# Shaping a nanobody against pyruvate carboxylase subunit B

Our target was pyruvate carboxylase subunit B, or a domain of it, with this sequence: MTKENGNEIAVKSTMPGIIIKIMVKVGEKVNEGDVTAILESMKMENDVKSPISGKVTRIFVKEDDTVNLDDILMIIKS

The site combined an N-terminal loop and strand with a nearby patch of hydrophobic and charged side chains. We began from this nanobody: EVQLVESGGGLVQAGGSLRLSCVASGIDVSKSLLAWYRQPPGNERDWVATINKRRIYYADSVKGRFTVSRDNAKNTLYLQMNSLEPEDTATYYCWDYDNLIWGQGTLVTVSS

A model of the two together, with the target as the first chain:
Amino acid sequence: MTKENGNEIAVKSTMPGIIIKIMVKVGEKVNEGDVTAILESMKMENDVKSPISGKVTRIFVKEDDTVNLDDILMIIKS
Amino acid sequence: EVQLVESGGGLVQAGGSLRLSCVASGIDVSKSLLAWYRQPPGNERDWVATINKRRIYYADSVKGRFTVSRDNAKNTLYLQMNSLEPEDTATYYCWDYDNLIWGQGTLVTVSS
């Protein structure tokens, strides 16, 4: 078994807001640019997109959670 | 150059405690997005805990038993492990999400 099993990439919130919907599940494969969550900020919905292609390994937030800038939303393993 | 160096692993009886250290260089631990992961023998790396500037997140399997903290003066991230169980046996790694750097790992063996 190797120590280098790929990288764990954080999807972070770019603004304060409320999580409206989680579009992915743990174990799901995603492509770069896929919408992973919808965030309401300043009365607008904002897509939170995956920064890479990979597999969702952890989701830290739920619908209706309040988040701040740089809060981690989920981890994607590339 | 960013480096993460883990230490503090060893052999401990079930029910015991250990504190692991991750000494960082090239980053400021107080401002970094860092994690502890562990790799049980023969298995994939498994997430343990994540810390950012404001919050600490724990895997359900360790919640209430493990505590993450940091010492900014020593630029060190800690993992305090209490009530250890044989299934906690693993090599424990420190991970930096922003710089994509793993430490070398420190082995924890929990005997029954």
């Amino acid at each position: 078994m190797t120590k280098e099993n790929g990288n764990e990439i954080a999807v972070k919130s770019t603004m304060p807001g409320i999580i409206i919907k989680i579009m992915v599940k743990v174990g799901e494969k995603v492509n770069e640019g896929d919408v992973t969550a919808i965030l309401e900020s300043m009365k607008m919905e904002n897509d939170v997109k995956s920064p890479i292609s990979g597999k969702v390994t952890r989701i830290f937030v739920k619908e209706d959670d309040t988040v701040n800038l740089d809060d981690i939303l989920m981890i994607i393993k590339s | 150059e960013v480096q993460l160096v883990e230490s503090g692993g060893g052999l401990v009886q079930a029910g015991g405690s250990l504190r692991l250290s991750c000494v960082a260089s090239g980053i400021d631990v107080s401002k970094s997005l860092l994690a502890w992961y562990r790799q049980p023998p023969g298995n994939e790396r498994d997430w343990v805990a994540t810390i950012n500037k404001r919050r600490i997140y724990y895997a359900d399997s360790v919640k209430g038993r493990f505590t993450v903290s940091r010492d900014n003066a020593k630029n060190t991230l800690y993992l305090q492990m209490n009530s250890l169980e044989p299934e906690d046996t693993a090599t424990y790694y420190c991970w930096d999400y922003d710089n994509l750097i793993w430490g070398q790992g420190t082995l924890v063996t929990v005997s029954s």

Both chains are numbered sequentially, so the nanobody positions follow no antibody scheme. All structures and binding effects here were predicted by computation, and none was measured.

At the outset, binder Y37, W95, Y97 and W102 surrounded target E8, and binder W47 and Y57 lay against target F60. Salt bridges joined binder R54 and R55 to target D71, and binder D98 to target K12. Each candidate was made from the best design so far, the incumbent, and compared with it.

## 1. R54H/L100T

The candidate carrying R54H/L100T scored below the incumbent. In CDR2, R54 had formed a salt bridge with target D71 and a hydrogen bond to the backbone of target L69, while L100 in CDR3 had grazed target N7 and I9. Histidine is shorter and mostly uncharged, and threonine is more polar than leucine. The candidate could not be placed reliably, so neither swap could be singled out.

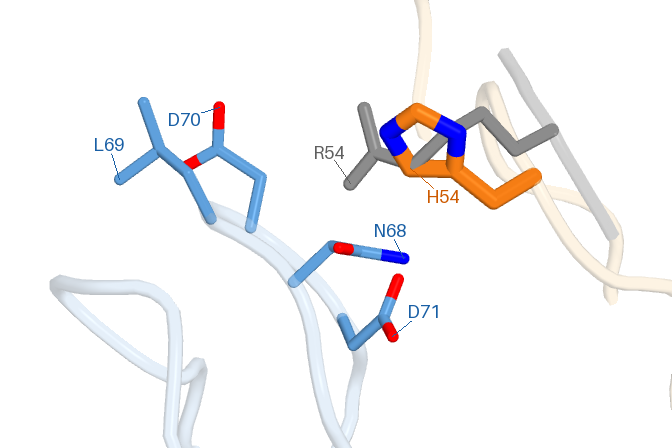
R54H is shown with target N68, L69, D70 and D71, with the old side chain gray, the new one orange and target residues blue. Here and below, any dashes link polar atoms that lie close in one sampled model; the description keeps to bonds found in a majority of the models.

## 2. W95Y

With W95Y in CDR3, the modelled interface improved. Tryptophan had rested against target N7 and E8 and hydrogen-bonded to the E8 backbone. Tyrosine gave up N7 but kept both interactions with E8, and binder L100 settled against target I9. A smaller ring that could still donate a hydrogen bond may have fitted this strand more comfortably. Y95 was carried forward.

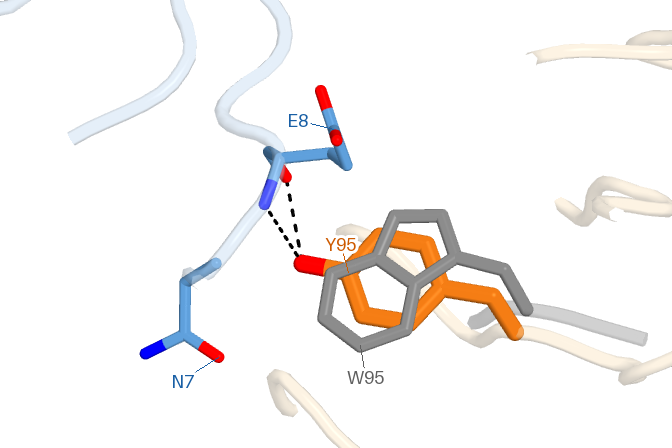
W95Y is shown with target N7 and E8.

## 3. Y97I

Y97I was expected to be a much weaker binder. The CDR3 tyrosine had spanned target E8, A10 and I75, and with isoleucine no dependable binding arrangement emerged. Isoleucine is hydrophobic too, but its short, branched side chain probably could not cover the same surface as a flat ring.

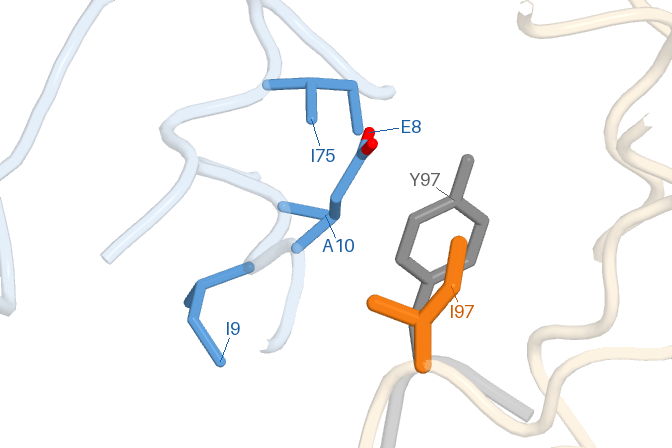
Y97I is shown with target E8, I9, A10 and I75.

## 4. L33I/R54K

The pair L33I/R54K scored about level with the incumbent, which stayed. In CDR1, isoleucine touched target K12 just as leucine had. R54 had contacted target N68 and D71, whereas K54 found no lasting partner. However, binder K53 picked up a salt bridge to target D71 and a hydrogen bond to the L69 backbone, and binder N52 bonded to the target D70 backbone. These gains may have offset the losses, which included a hydrogen bond from binder R45 to the target G6 backbone.

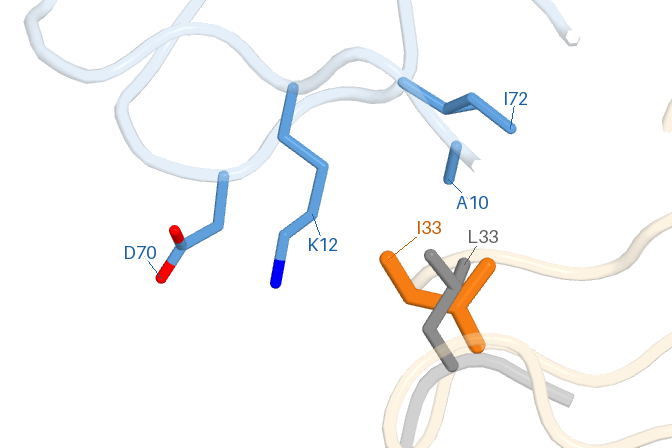
L33I is shown with target A10, K12, D70 and I72.

## 5. N52Y/Y95L

N52Y/Y95L fell far below the incumbent and yielded no trustworthy pose. N52 in CDR2 had only brushed target D70, D71 and I72, so a bulky tyrosine may have crowded that loop. Leucine at 95 also lacked the ring and hydroxyl of the tyrosine that had engaged target E8. Either swap, or both, could have been responsible.

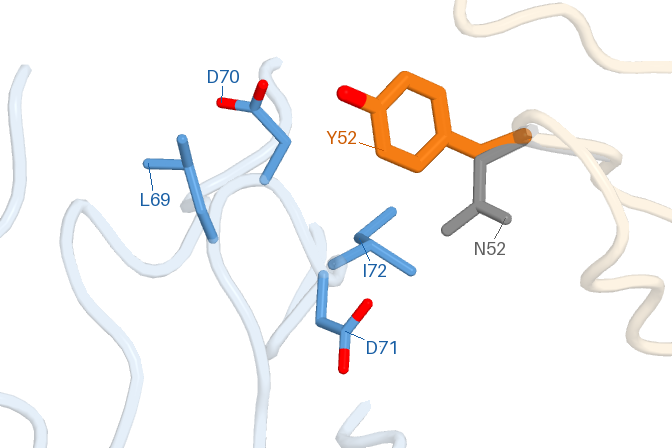
N52Y is shown with target L69, D70, D71 and I72, with the variant laid onto the earlier design's pose.

## 6. Y57V

The modelled interface deteriorated with Y57V. This CDR2 tyrosine had covered target F60 and I72, but valine reached only F60. Binder R45 also lost its hydrogen bond to the target G6 backbone. The likely lesson was that a small hydrophobic side chain left too much of this nonpolar patch uncovered.

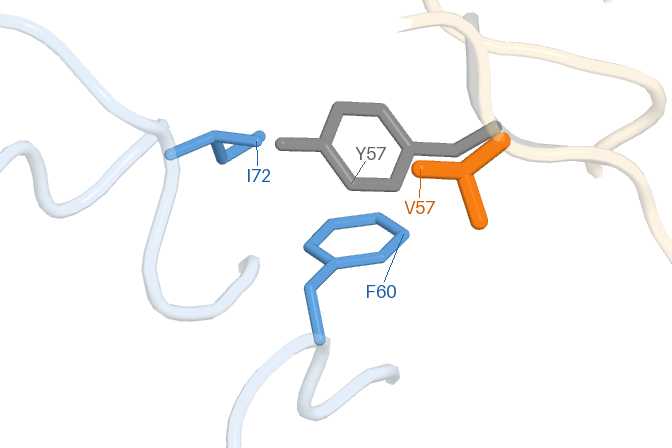
Y57V is shown with target F60 and I72.

## 7. Y95F/L100F

Together, Y95F/L100F gave a far weaker predicted binder. Y95 had hydrogen-bonded to the backbone of target E8, and L100 had leaned on target N7 and I9. One swap removed a hydroxyl and the other added a rigid ring along the same stretch. With the candidate's position uncertain, lost bonding could not be distinguished from crowding.

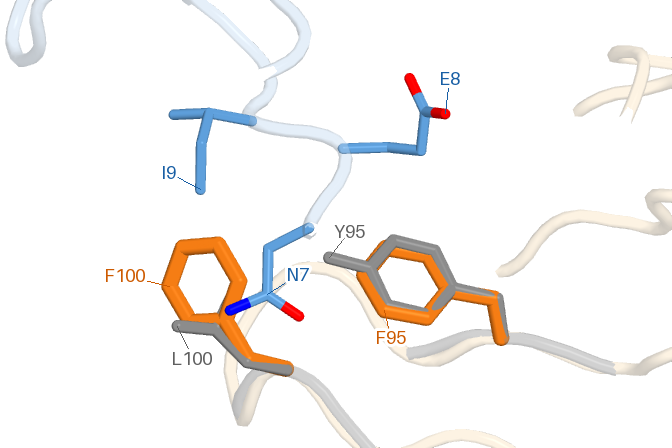
Y95F/L100F is shown with target N7, E8 and I9, with the variant laid onto the earlier design's pose.

## 8. L100D

L100D scored far below the incumbent. Leucine had offered a nonpolar surface to target N7 and I9, and the aspartate candidate had no reliable placement. A carboxylate is costly to bury beside isoleucine, and the acidic target residues E4 and E8 may have made it less welcome still.

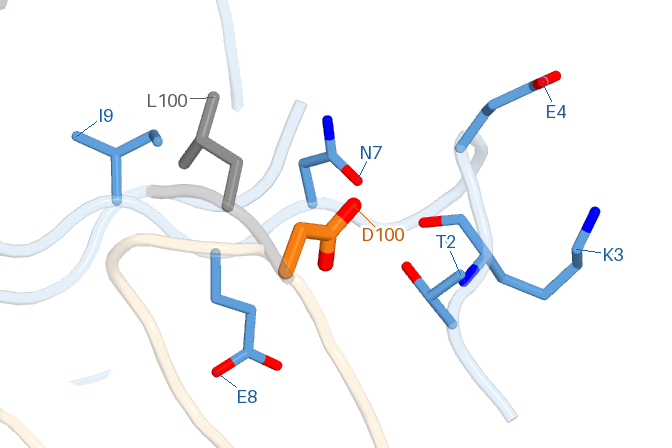
L100D is shown with target T2, K3, E4, N7, E8 and I9.

## 9. Y57W

Y57W was expected to be a stronger binder. Tryptophan kept the tyrosine's contacts with target F60 and I72 and extended to D71. Nearby, binder T50 met target I72, and binder N52 hydrogen-bonded to target D71 and the D70 backbone. The bond from binder R45 to target G6 disappeared, as it had with valine, so that loss did not separate the two outcomes. Broader coverage of the patch was the more plausible explanation. W57 joined Y95 in the incumbent.

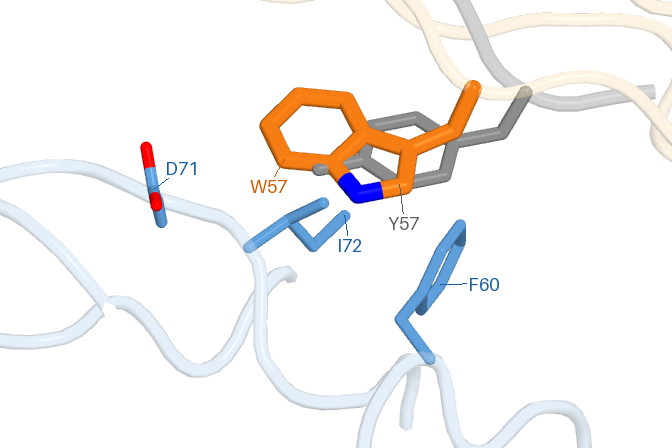
Y57W is shown with target F60, D71 and I72.

## 10. L33A/N52D

The combination L33A/N52D scored above the incumbent. Position 33 moved from target K12 to I72. Position 52 traded its hydrogen bonds with target D70 and D71 for contact with I72 and a hydrogen bond to its backbone. Binder T50 shifted from target I72 to F60, and binder R54 gained contact with target N68 while releasing the L69 backbone.

There were apparent costs: binder D52 sat near the like-charged target D71, and binder D46 lost a salt bridge to target R58. A closer fit around target I72 may have outweighed them, though neither swap could be credited alone. Both were kept.

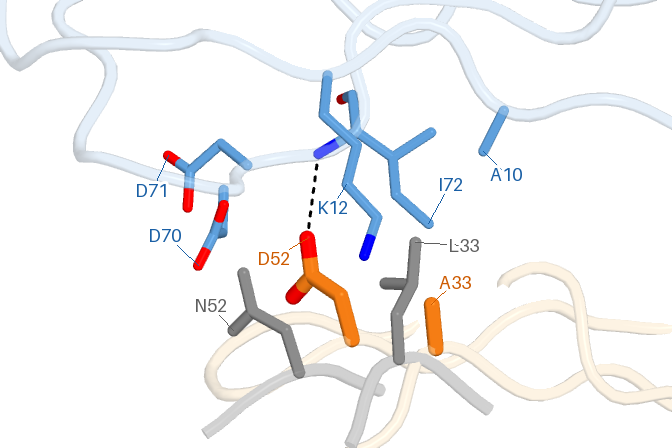
L33A/N52D is shown with target A10, K12, D70, D71 and I72.

## 11. Y95R

Under Y95R, the modelled interface deteriorated sharply. Arginine, like tyrosine, lay against target E8 and hydrogen-bonded to its backbone, and elsewhere only the contact of binder R54 with target N68 was lost. The contacts did not explain so large a drop. One possibility was the cost of burying a flexible, charged side chain that gained no salt bridge.

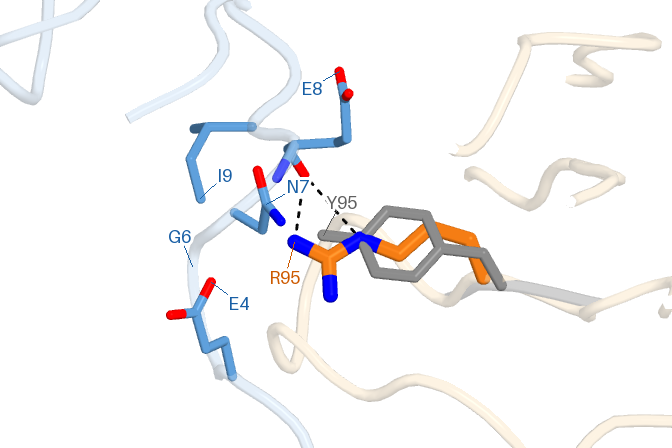
Y95R is shown with target E4, G6, N7, E8 and I9.

## 12. R55K

R55K left predicted binding essentially unchanged and was not adopted. In the incumbent, this CDR2 arginine only skimmed target V61 and D71. Lysine formed a salt bridge with D71, as did binder K53, which also bonded to the target L69 backbone. Meanwhile, binder R54 let go of target N68 and D71. The loop's basic residues appeared to trade roles without net benefit.

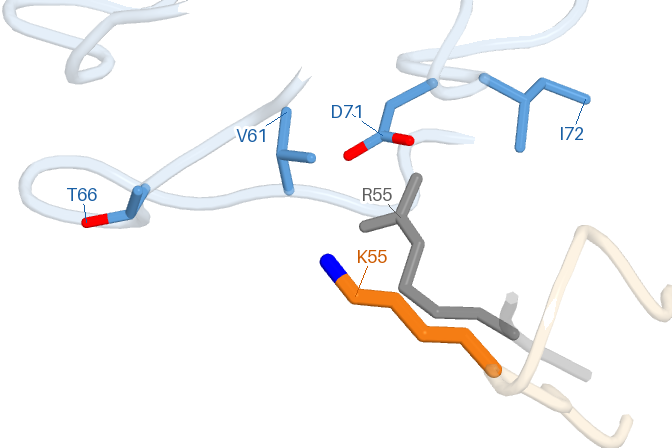
R55K is shown with target V61, T66, D71 and I72.

## 13. D52H/Y95W

D52H/Y95W scored below the incumbent. Histidine removed the like-charge pairing with target D71 and still touched I72, but lost the hydrogen bond to its backbone. Tryptophan kept the interactions with target E8 and regained N7. The pose shifted, and binder K53 replaced R54 at target D71. Tryptophan had already fared worse than tyrosine at 95, so the decline could not be pinned on histidine.

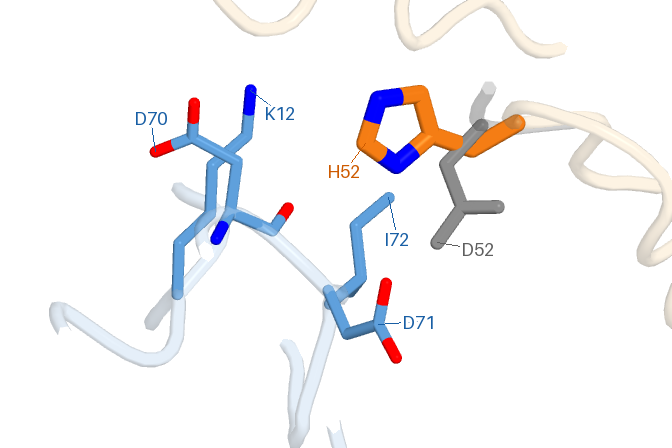
D52H is shown with target K12, D70, D71 and I72.

## 14. R54G

The modelled interface held about steady with R54G, and the incumbent remained. Removing the side chain erased its contact with target N68 and its salt bridge to D71. Once again, binder K53 engaged target D71 and the L69 backbone. R54 therefore seemed dispensable when a neighbor could supply the charge.

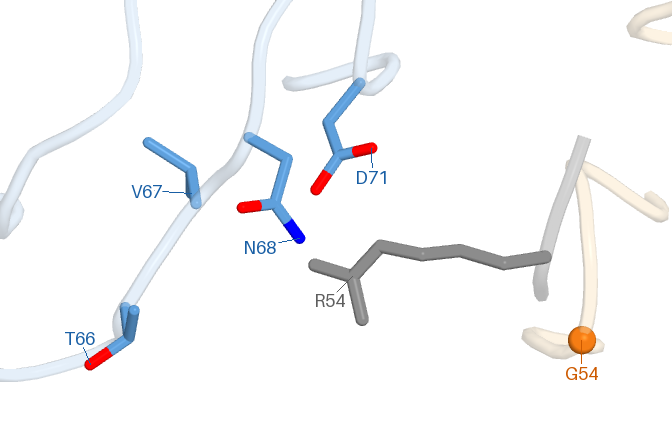
R54G is shown with target T66, V67, N68 and D71.

## 15. L100P

L100P improved the modelled interface. Leucine had contacted target I9, and proline kept that contact while adding G6, with which it formed a backbone-to-backbone hydrogen bond. Binder E1 and V2 also engaged target K3, through a salt bridge and a backbone hydrogen bond respectively. Compact, nonpolar proline may have held CDR3 in a shape that suited the target's N-terminal loop. P100 was carried forward.

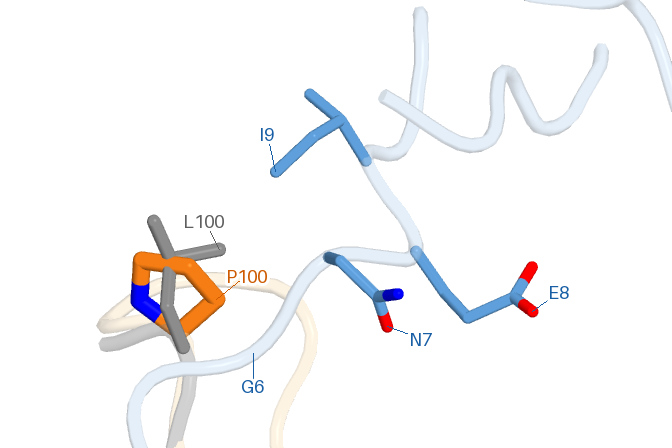
L100P is shown with target G6, N7, E8 and I9.

## 16. Y97N

With Y97N, the candidate was expected to bind far more weakly. Tyrosine had stretched across target E8, A10, I72 and I75, while asparagine made only glancing contact with E8, I9, A10 and I75. Binder E1 and V2 lost target K3 as well. Since both a nonpolar and a polar replacement had fared badly, the ring's size and shape probably mattered most.

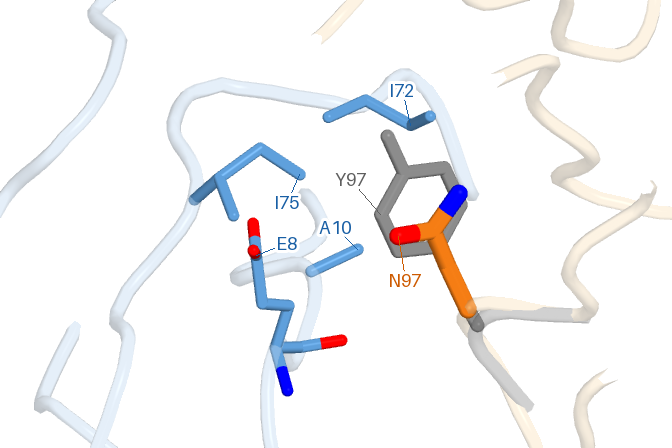
Y97N is shown with target E8, A10, I72 and I75.

## 17. T50F

T50F scored below the incumbent. In CDR2, threonine had touched target F60, and phenylalanine reached both F60 and I72. But binder D52 lost its contact and hydrogen bond with target I72, and binder R55 lost a salt bridge to target D71. The ring apparently won its extra contact by displacing its neighbors.

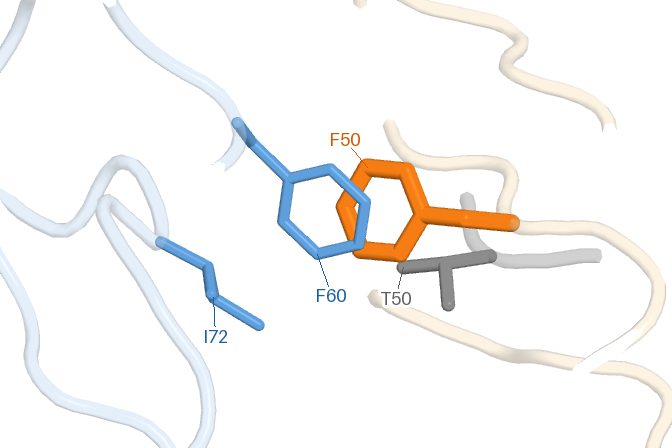
T50F is shown with target F60 and I72.

## What the predictions favored

The best design overall was candidate 15, which carried L33A/N52D/Y57W/Y95Y's predecessor swap W95Y and L100P, that is, A33, D52, W57, Y95 and P100. It scored far above the start, with a confidently predicted interface and this sequence: EVQLVESGGGLVQAGGSLRLSCVASGIDVSKSALAWYRQPPGNERDWVATIDKRRIWYADSVKGRFTVSRDNAKNTLYLQMNSLEPEDTATYYCYDYDNPIWGQGTLVTVSS

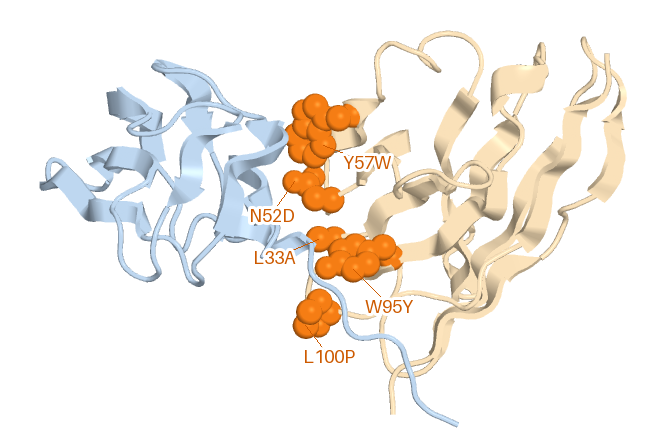
The whole final complex is shown with the target pale blue, the binder pale orange and the side chains that differ from the start as orange spheres.

Along the target's first strand, the predictions favored tyrosines at binder 95 and 97, one bonding to the backbone of target E8 and the other spanning E8, A10, I72 and I75. Proline was preferred at binder 100, beside target G6 and I9. Binder Y37 and W102 at target E8, and D98 at target K12, also supported the model but were never varied.

Around target F60 and I72, the predictions favored a large aromatic at binder 57, alongside W47, with small side chains at 33, 50 and 52, although A33 and D52 were adopted only as a pair. Target D71 appeared to want a positive partner from CDR2, with binder 53, 54 and 55 able to share that job.

The predictions argued against shrinking binder 57 or 97, placing arginine at 95 or aspartate at 100, and adding bulk at 50 that cost its neighbors their contacts.